# Nanobody substitutions against primosomal replication protein N

The nanobody covers a surface made mostly of β-strands on primosomal replication protein N from Pseudomonadota. Acidic and basic side chains lie there among exposed hydrophobic ones. Every structure here is computed, and the effect of each substitution is inferred from those predictions rather than measured.

Target: MSRRTLGTNLLVIDGEVVQIETLRYTPAGIPLLSFVLRHLSEQVEAGMQRRVECDVNAMVMGPLAEKSQSIKVGEFVKASGFLAKRSLKSTQLVMHINTLDAI

Starting nanobody (VHH): QVQLQESGGGLVQAGGSLRLSCAVSGSNLYISRMDWYRQAPGKQRELVASLTISGTTNYADSVKGRFTITRDNAKNTVYLQMNSLKPEDTAVYYCHAKIRRFGPGGELYDYWGQGTQVTVSS

Computed backbone of the complex, before any changes:
């Protein structure tokens, strides 16, 4: 039985950490770190430059969460990961981070 | 062309005050963070104060309570108010900025000024 190909869901973004919560754990004991990234850039859309400013709700789980808990508000990071809803009924998106590097 | 120009350095007696300024020139600049670093003779350059566009500040422990960083976003200028100066504060002070340059998805770049000497006499 061949496995169905996984869908594409990739976000790469940089920003300032403007909020960061204390490390916590899921009921299964997995470390979880939640924070907000403020992104500011210029992009080209329809042939015109536009200024982009947005806050991205982000989270990291597992060993990366523990490694990342020393990040301070005001630090700039580059993150990659995927988007998912906060909950099945939510319209709010959260970025689930796979890589996180100070810049 | 992006340029950072420091001013306000000089010689001051211990206990005195100085106000450093750093102006960033250039067009289409998104200045995400402006910082002051310092380097004393024989030592490594160290972060003194930082201020982000969001208003977050960070200070080196050695200057907390004595130094204040502020920013005038309209002029793209950062200030370092240095009070209660000590001989140990003697150093070349460097302005640094993280700036997003033009282009699709523009990258963050680091820019440095040439530095301004601060000398605190006992």
């Amino acid at each position: 039985m061949s496995r169905r190909t996984l869908g594409t869901n990739l976000l790469v973004i940089d920003g300032e950490v403007v909020q960061i919560e204390t490390l916590r754990y899921t009921p299964a004991g997995i470390p979880l770190l939640s924070f907000v990234l403020r992104h500011l850039s210029e992009q080209v859309e329809a042939g015109m430059q536009r200024r982009v400013e947005c806050d991205v709700n982000a989270m990291v789980m597992g060993p990366l969460a523990e490694k990342s808990q020393s990040i301070k508000v005001g630090e700039f990071v580059k993150a990659s990961g995927f988007l998912a809803k906060r909950s099945l009924k939510s319209t709010q998106l959260v970025m689930h981070i796979n890589t996180l590097d100070a810049i | 062309q992006v340029q950072l120009q420091e001013s306000g350095g000089g010689l001051v007696q211990a206990g005195g005050s100085l106000r450093l300024s750093c102006a960033v020139s250039g067009s289409n600049l998104y200045i995400s963070r402006m910082d002051w670093y310092r380097q004393a003779p024989g030592k490594q350059r160290e972060l003194v104060a930082s201020l982000t566009i969001s208003g977050t500040t960070n200070y080196a422990d050695s200057v907390k309570g004595r130094f204040t960083i502020t920013r005038d976003n309209a002029k793209n200028t950062v200030y370092l108010q240095m009070n209660s100066l000590k001989p140990e504060d003697t150093a070349v002070y460097y302005c640094h900025a993280k700036i997003r340059r033009f282009g699709p998805g523009g990258e963050l770049y680091d820019y440095w000024g040439q530095g301004t000497q601060v000398t605190v006499s006992s």

Numbering runs sequentially along each chain, without an antibody numbering scheme. All substitutions are in the binder, and each step is made on, and compared with, the best design so far.

## Step 1: K98I, R100N and L108Y

Modeling suggests that, with K98I, R100N and L108Y together, the binder loses affinity. In the starting CDR3, K98 hydrogen-bonds to the backbone of target I103, and L108 rests against target F76 and I103. Binder R100 forms a salt bridge with target D14 and a hydrogen bond to the target's L40 backbone. The variant cannot be placed reliably. Removing two positive, hydrogen-bonding side chains may be the cause, but the three effects cannot be separated.

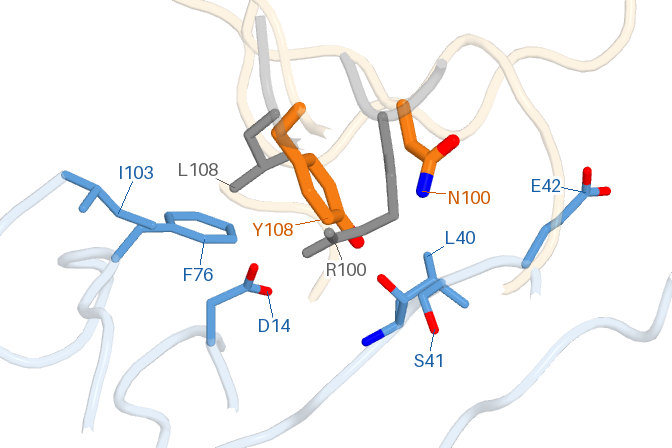
L108Y and R100N, with the variant laid onto the earlier pose near target D14, L40, F76 and I103; old side chains are gray, new ones orange and target residues blue. These views use one predicted model apiece and draw its polar contacts as dashes; a bond that most other predictions lack is treated as absent in the text.

## Step 2: S32L

Swapped into the starting design, S32L is predicted to boost binding. Serine at this CDR1 position contacts only target F76, whereas leucine reaches both F76 and L40, probably covering these hydrophobic side chains better. Binder K98 also settles against target F76 and I103, and the binder's G103 backbone gains a hydrogen bond to target E42. S32L is carried forward.

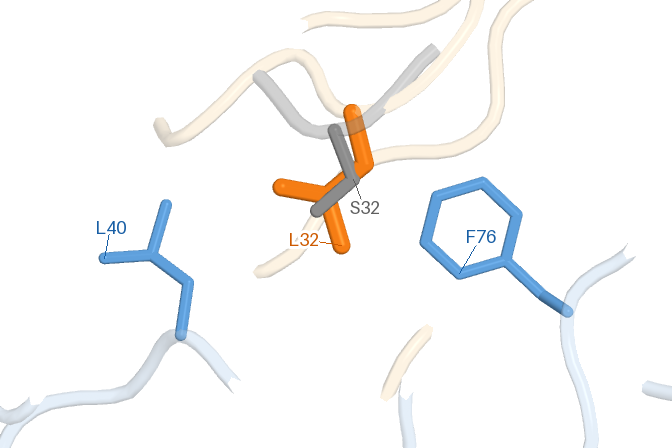
S32L beside target L40 and F76.

## Step 3: T52N

When T52N is applied, the modeled association should weaken. In CDR2, T52 hydrogen-bonds to target E16 and fits against E16, G74 and F76. Asparagine only grazes E16. Binder T56 and N58 also lose target V73, and binder P104 loses target V44. Threonine's compact pairing of hydroxyl and methyl seems to suit this partly polar, partly hydrophobic spot better than an amide.

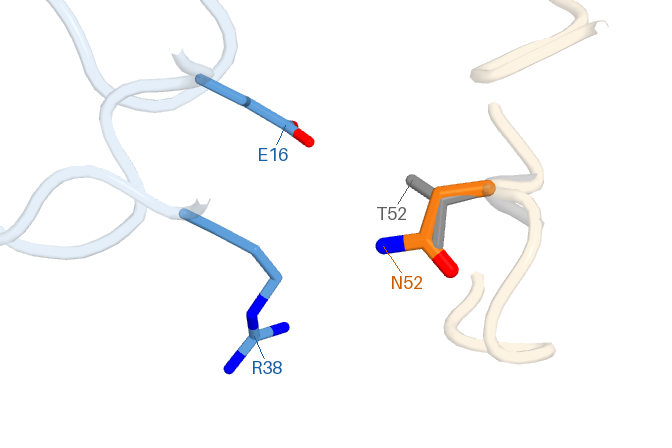
T52N near target E16 and R38, with the old binder laid onto the new pose.

## Step 4: R100Q

Relative to the best design so far, R100Q seems to strongly disfavor complex formation in the model. Binder R100 pairs with target D14, hydrogen-bonds to the L40 backbone and lies along S41. With glutamine, no dependable binding arrangement emerges. Glutamine can donate hydrogen bonds but is shorter and uncharged, which suggests that arginine's reach and charge anchor CDR3.

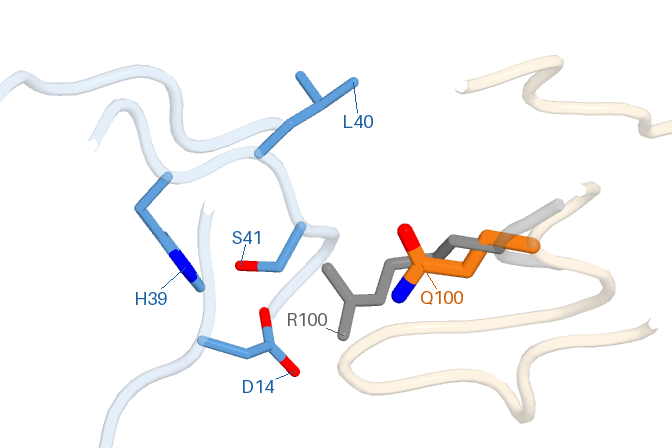
R100Q with target D14, H39, L40 and S41.

## Step 5: L32Y

Predicted affinity for L32Y is compromised. Tyrosine keeps leucine's contact with target F76 and trades hydrophobic contact with target L40 for a hydrogen bond to its backbone. Meanwhile, binder Y30 loses target L40, and binder R33 and K98 lose target F76. The larger ring may push its neighbors off the surface, costing more than the new bond returns.

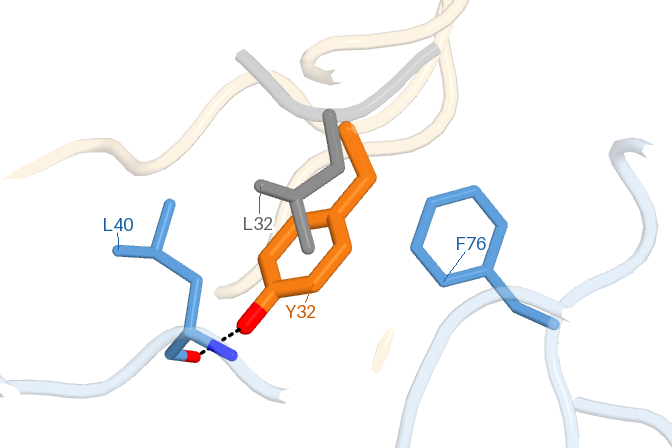
L32Y beside target L40 and F76.

## Step 6: F102Y

Modeling suggests that the binder retains its affinity with F102Y. In CDR3, F102 only brushes target E42, while tyrosine lies more fully against it. The closer contact brings no clear benefit, so F102 stays.

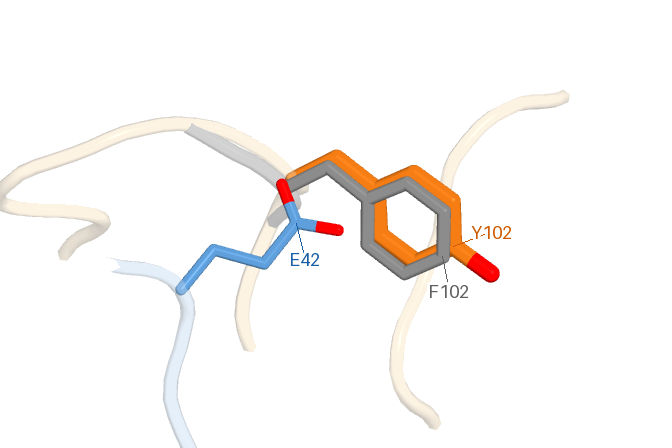
F102Y next to target E42.

## Step 7: L32F

Introduced into the best design so far, L32F is expected to impair binding severely. Leucine's contacts with target L40 and F76 give way to a complex whose geometry is uncertain. Together with L32Y, this suggests that a branched aliphatic side chain fits here better than a rigid ring. The contacts do not establish why phenylalanine fares worse than tyrosine.

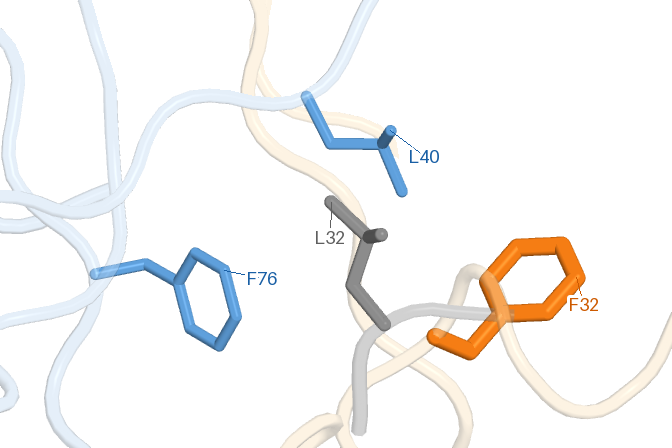
L32F near target L40 and F76, with the variant laid onto the earlier pose.

## Step 8: T52K

With T52K, the predicted interaction weakens sharply. Lysine might seem a natural partner for target E16, but it replaces a threonine already hydrogen-bonded to E16 and nestled against target G74 and F76. The model finds no convincing placement for the variant. As with asparagine, the longer side chain probably fails to reproduce that close fit.

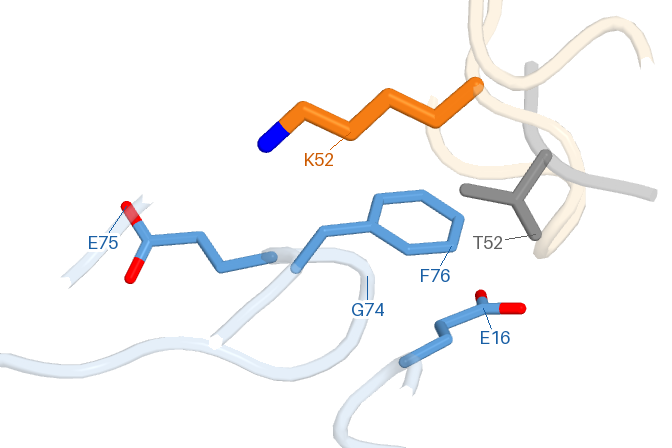
T52K with target E16, G74, E75 and F76.

## Step 9: N58M

N58M seems to leave predicted complex formation unaffected. Binder N58, in CDR2, hydrogen-bonds to the backbone of target V73, which methionine merely skims. Binder K98 also loses its close fit against target I103. The hydrogen bond appears dispensable, but with no gain N58 is kept.

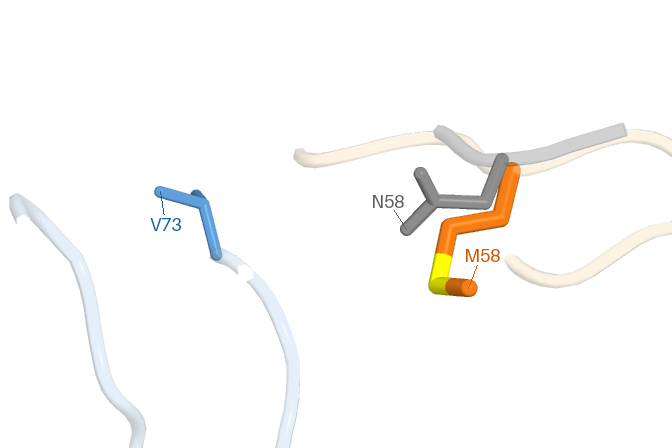
N58M beside target V73.

## Step 10: F102P

Computed affinity for F102P is essentially unaltered. Phenylalanine's marginal contact with target E42 disappears, and proline makes no lasting contact. Binder I53 gains target L40, while binder K98 no longer lies against target F76 and I103, and the binder's G103 backbone loses its bond to E42. The ring at 102 seems to contribute little, and the best design so far is unchanged.

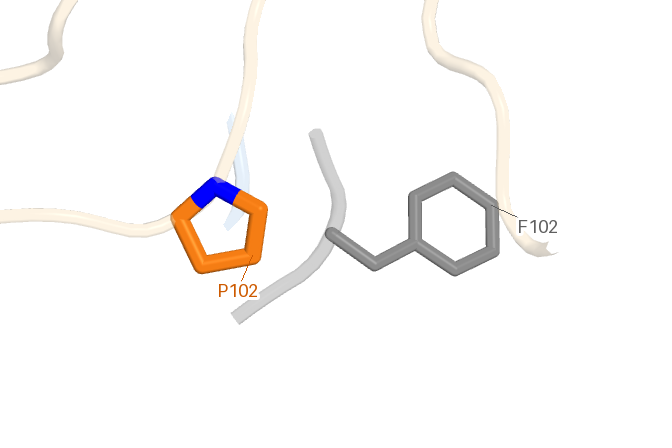
F102P, with the old binder laid onto the new pose and no target residue close enough to draw.

## Step 11: T56I, F102W and G103R

Modeling suggests that, with T56I, F102W and G103R, the binder gains affinity. In CDR2, I56 keeps threonine's contacts with target V73 and G74 and adds V18, plausibly extending the hydrophobic contact. In CDR3, W102 forms a backbone hydrogen bond with target Q49, where F102 only brushed E42. Binder R103 gives up glycine's backbone bond to E42 and just skirts E42 and Q49, and binder K98 loosens against target I103. No single substitution can be credited, and all three are carried forward.

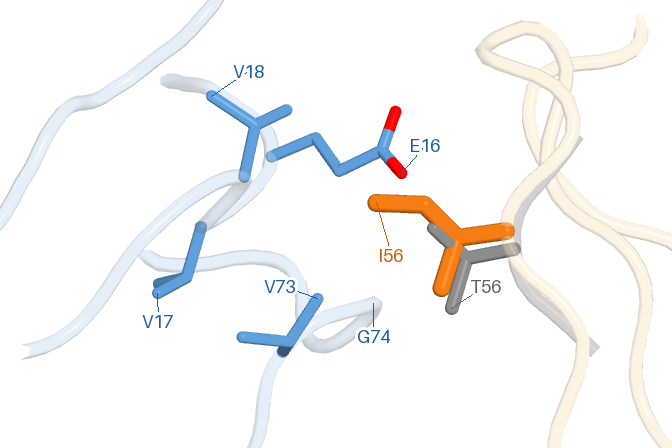
T56I with target E16, V17, V18, V73 and G74.

## Step 12: W102K

Swapped into the best design so far, W102K is predicted to boost binding. The backbone hydrogen bond to target Q49 is lost, and lysine has only glancing contact with target E42 and Q49. These contacts do not explain the gain, although a positive charge near E42 could help. K102 is carried forward.

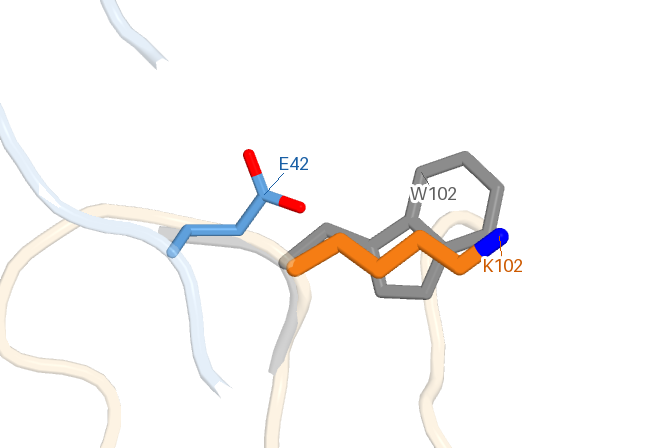
W102K near target E42.

## Step 13: G55R, K102F and R103G

When G55R, K102F and R103G are applied, modeled binding weakens greatly. Neither glycine nor arginine at CDR2 position 55 makes steady contact. Where K102 and R103 grazed target E42 and Q49, the restored F102 leans on E42 and G103 just reaches it. Binder Y30 loses E42, hydrogen bond included, and binder P104 loses Q49. The cause could be the reverted CDR3, the loss of a flexible glycine in CDR2, or both.

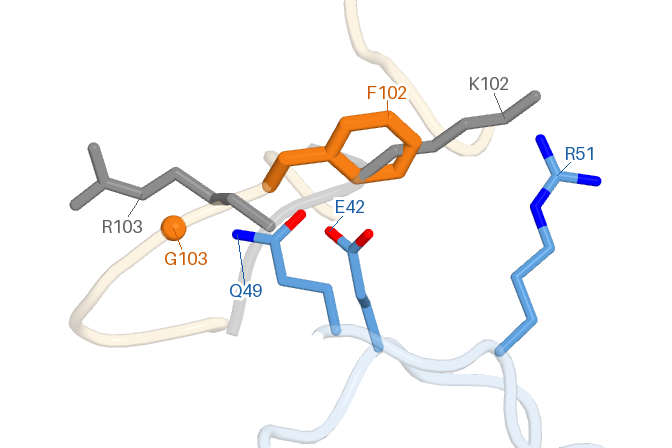
K102F and R103G with target E42, Q49 and R51.

## Step 14: L32Y, T52Q and S54N

The combination of L32Y, T52Q and S54N seems to strongly disfavor the predicted complex. Beforehand, binder L32 contacts target F76, binder T52 and S54 both hydrogen-bond to target E16, and S54 also bonds to target R38. Afterward, the binder has no well-defined position. Enlarging all three side chains may crowd the interface. L32Y was unfavorable alone, but the shares of T52Q and S54N are unknown.

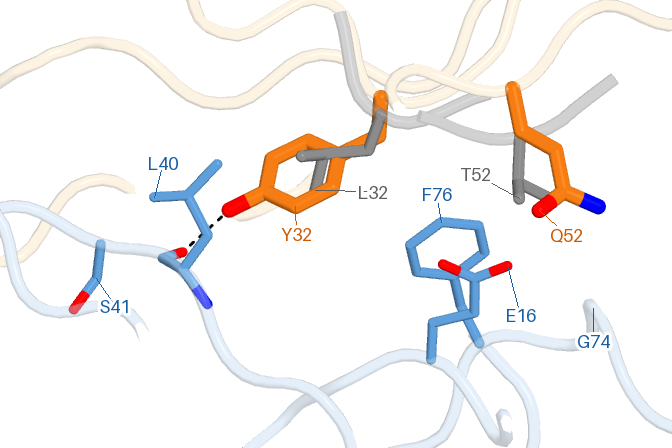
L32Y and T52Q with target E16, L40, S41, G74 and F76.

## Step 15: Y109E

Predicted affinity for Y109E is about the same. Neither residue at this CDR3 position stays in contact with the target, which probably explains why a new charge is tolerated. Binder R33 gains a hydrogen bond to the backbone of target G74, without clear benefit. Y109 stays.

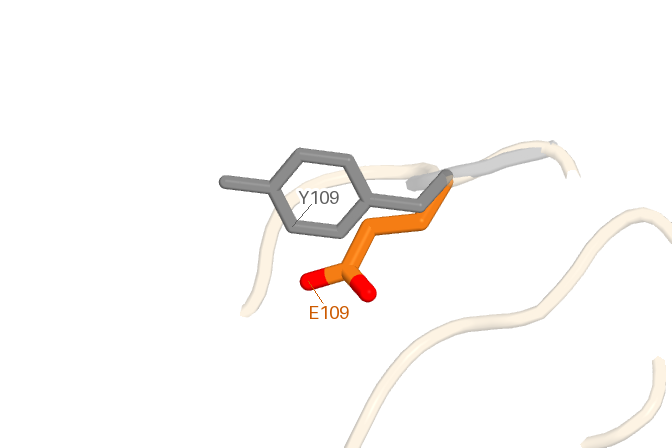
Y109E, with no target residue close enough to draw.

## Step 16: Y30P

Modeling suggests that, with Y30P, the binder loses much of its affinity. In CDR1, Y30 spreads across target L40, S41 and E42 and hydrogen-bonds to E42. Proline retains only a faint contact with L40. Binder S54 also loses its bond to target R38, binder R100 loses target S41, and binder P104 loses target V44. Losing the ring and hydroxyl, perhaps along with a changed loop shape, appears to unsettle all three CDRs.

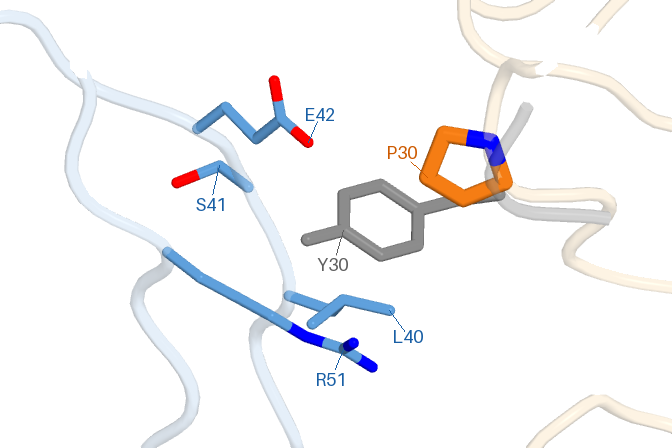
Y30P with target L40, S41, E42 and R51.

## Step 17: R103D

Placed in the best design so far, R103D does not appreciably alter predicted binding. Arginine lightly touches target E42 and Q49, and aspartate just E42, while binder R33 gains a hydrogen bond to the target's G74 backbone. Tolerance of this reversal suggests that charge at binder position 103 matters little. R103 is kept.

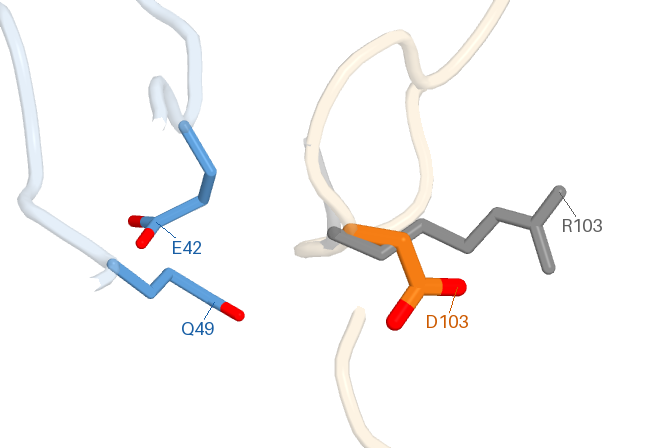
R103D near target E42 and Q49.

## The resulting design

The best design overall comes from step 12 and carries S32L, T56I, F102K and G103R. It is predicted to bind far better than the starting nanobody, and its interface is modeled with confidence.

Final nanobody: QVQLQESGGGLVQAGGSLRLSCAVSGSNLYILRMDWYRQAPGKQRELVASLTISGITNYADSVKGRFTITRDNAKNTVYLQMNSLKPEDTAVYYCHAKIRRKRPGGELYDYWGQGTQVTVSS

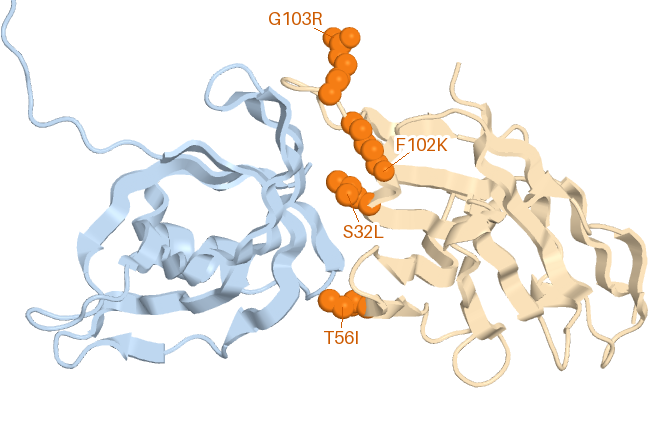
The final complex, with the target pale blue, the binder pale orange and side chains that differ from the start as orange spheres.

## What the predictions favor on this target

The predictions favor three polar anchors on the binder: arginine at 100 for target D14 and the L40 backbone, tyrosine at 30 across target L40 to E42, and a compact threonine at 52 for target E16. Binder S54 adds hydrogen bonds to target E16 and R38, though it was never changed alone.

Around target F76, they favor leucine at binder position 32, accompanied by binder R33, K98 and L108. Isoleucine at 56 covers target V18, V73 and G74, but its benefit was not isolated. Lysine is preferred to tryptophan at binder position 102, while 58, 103 and 109 tolerate the replacements tried.

The changes to avoid, by these predictions, are aromatic rings at binder position 32, longer side chains at 52, proline at 30 and loss of the arginine at 100.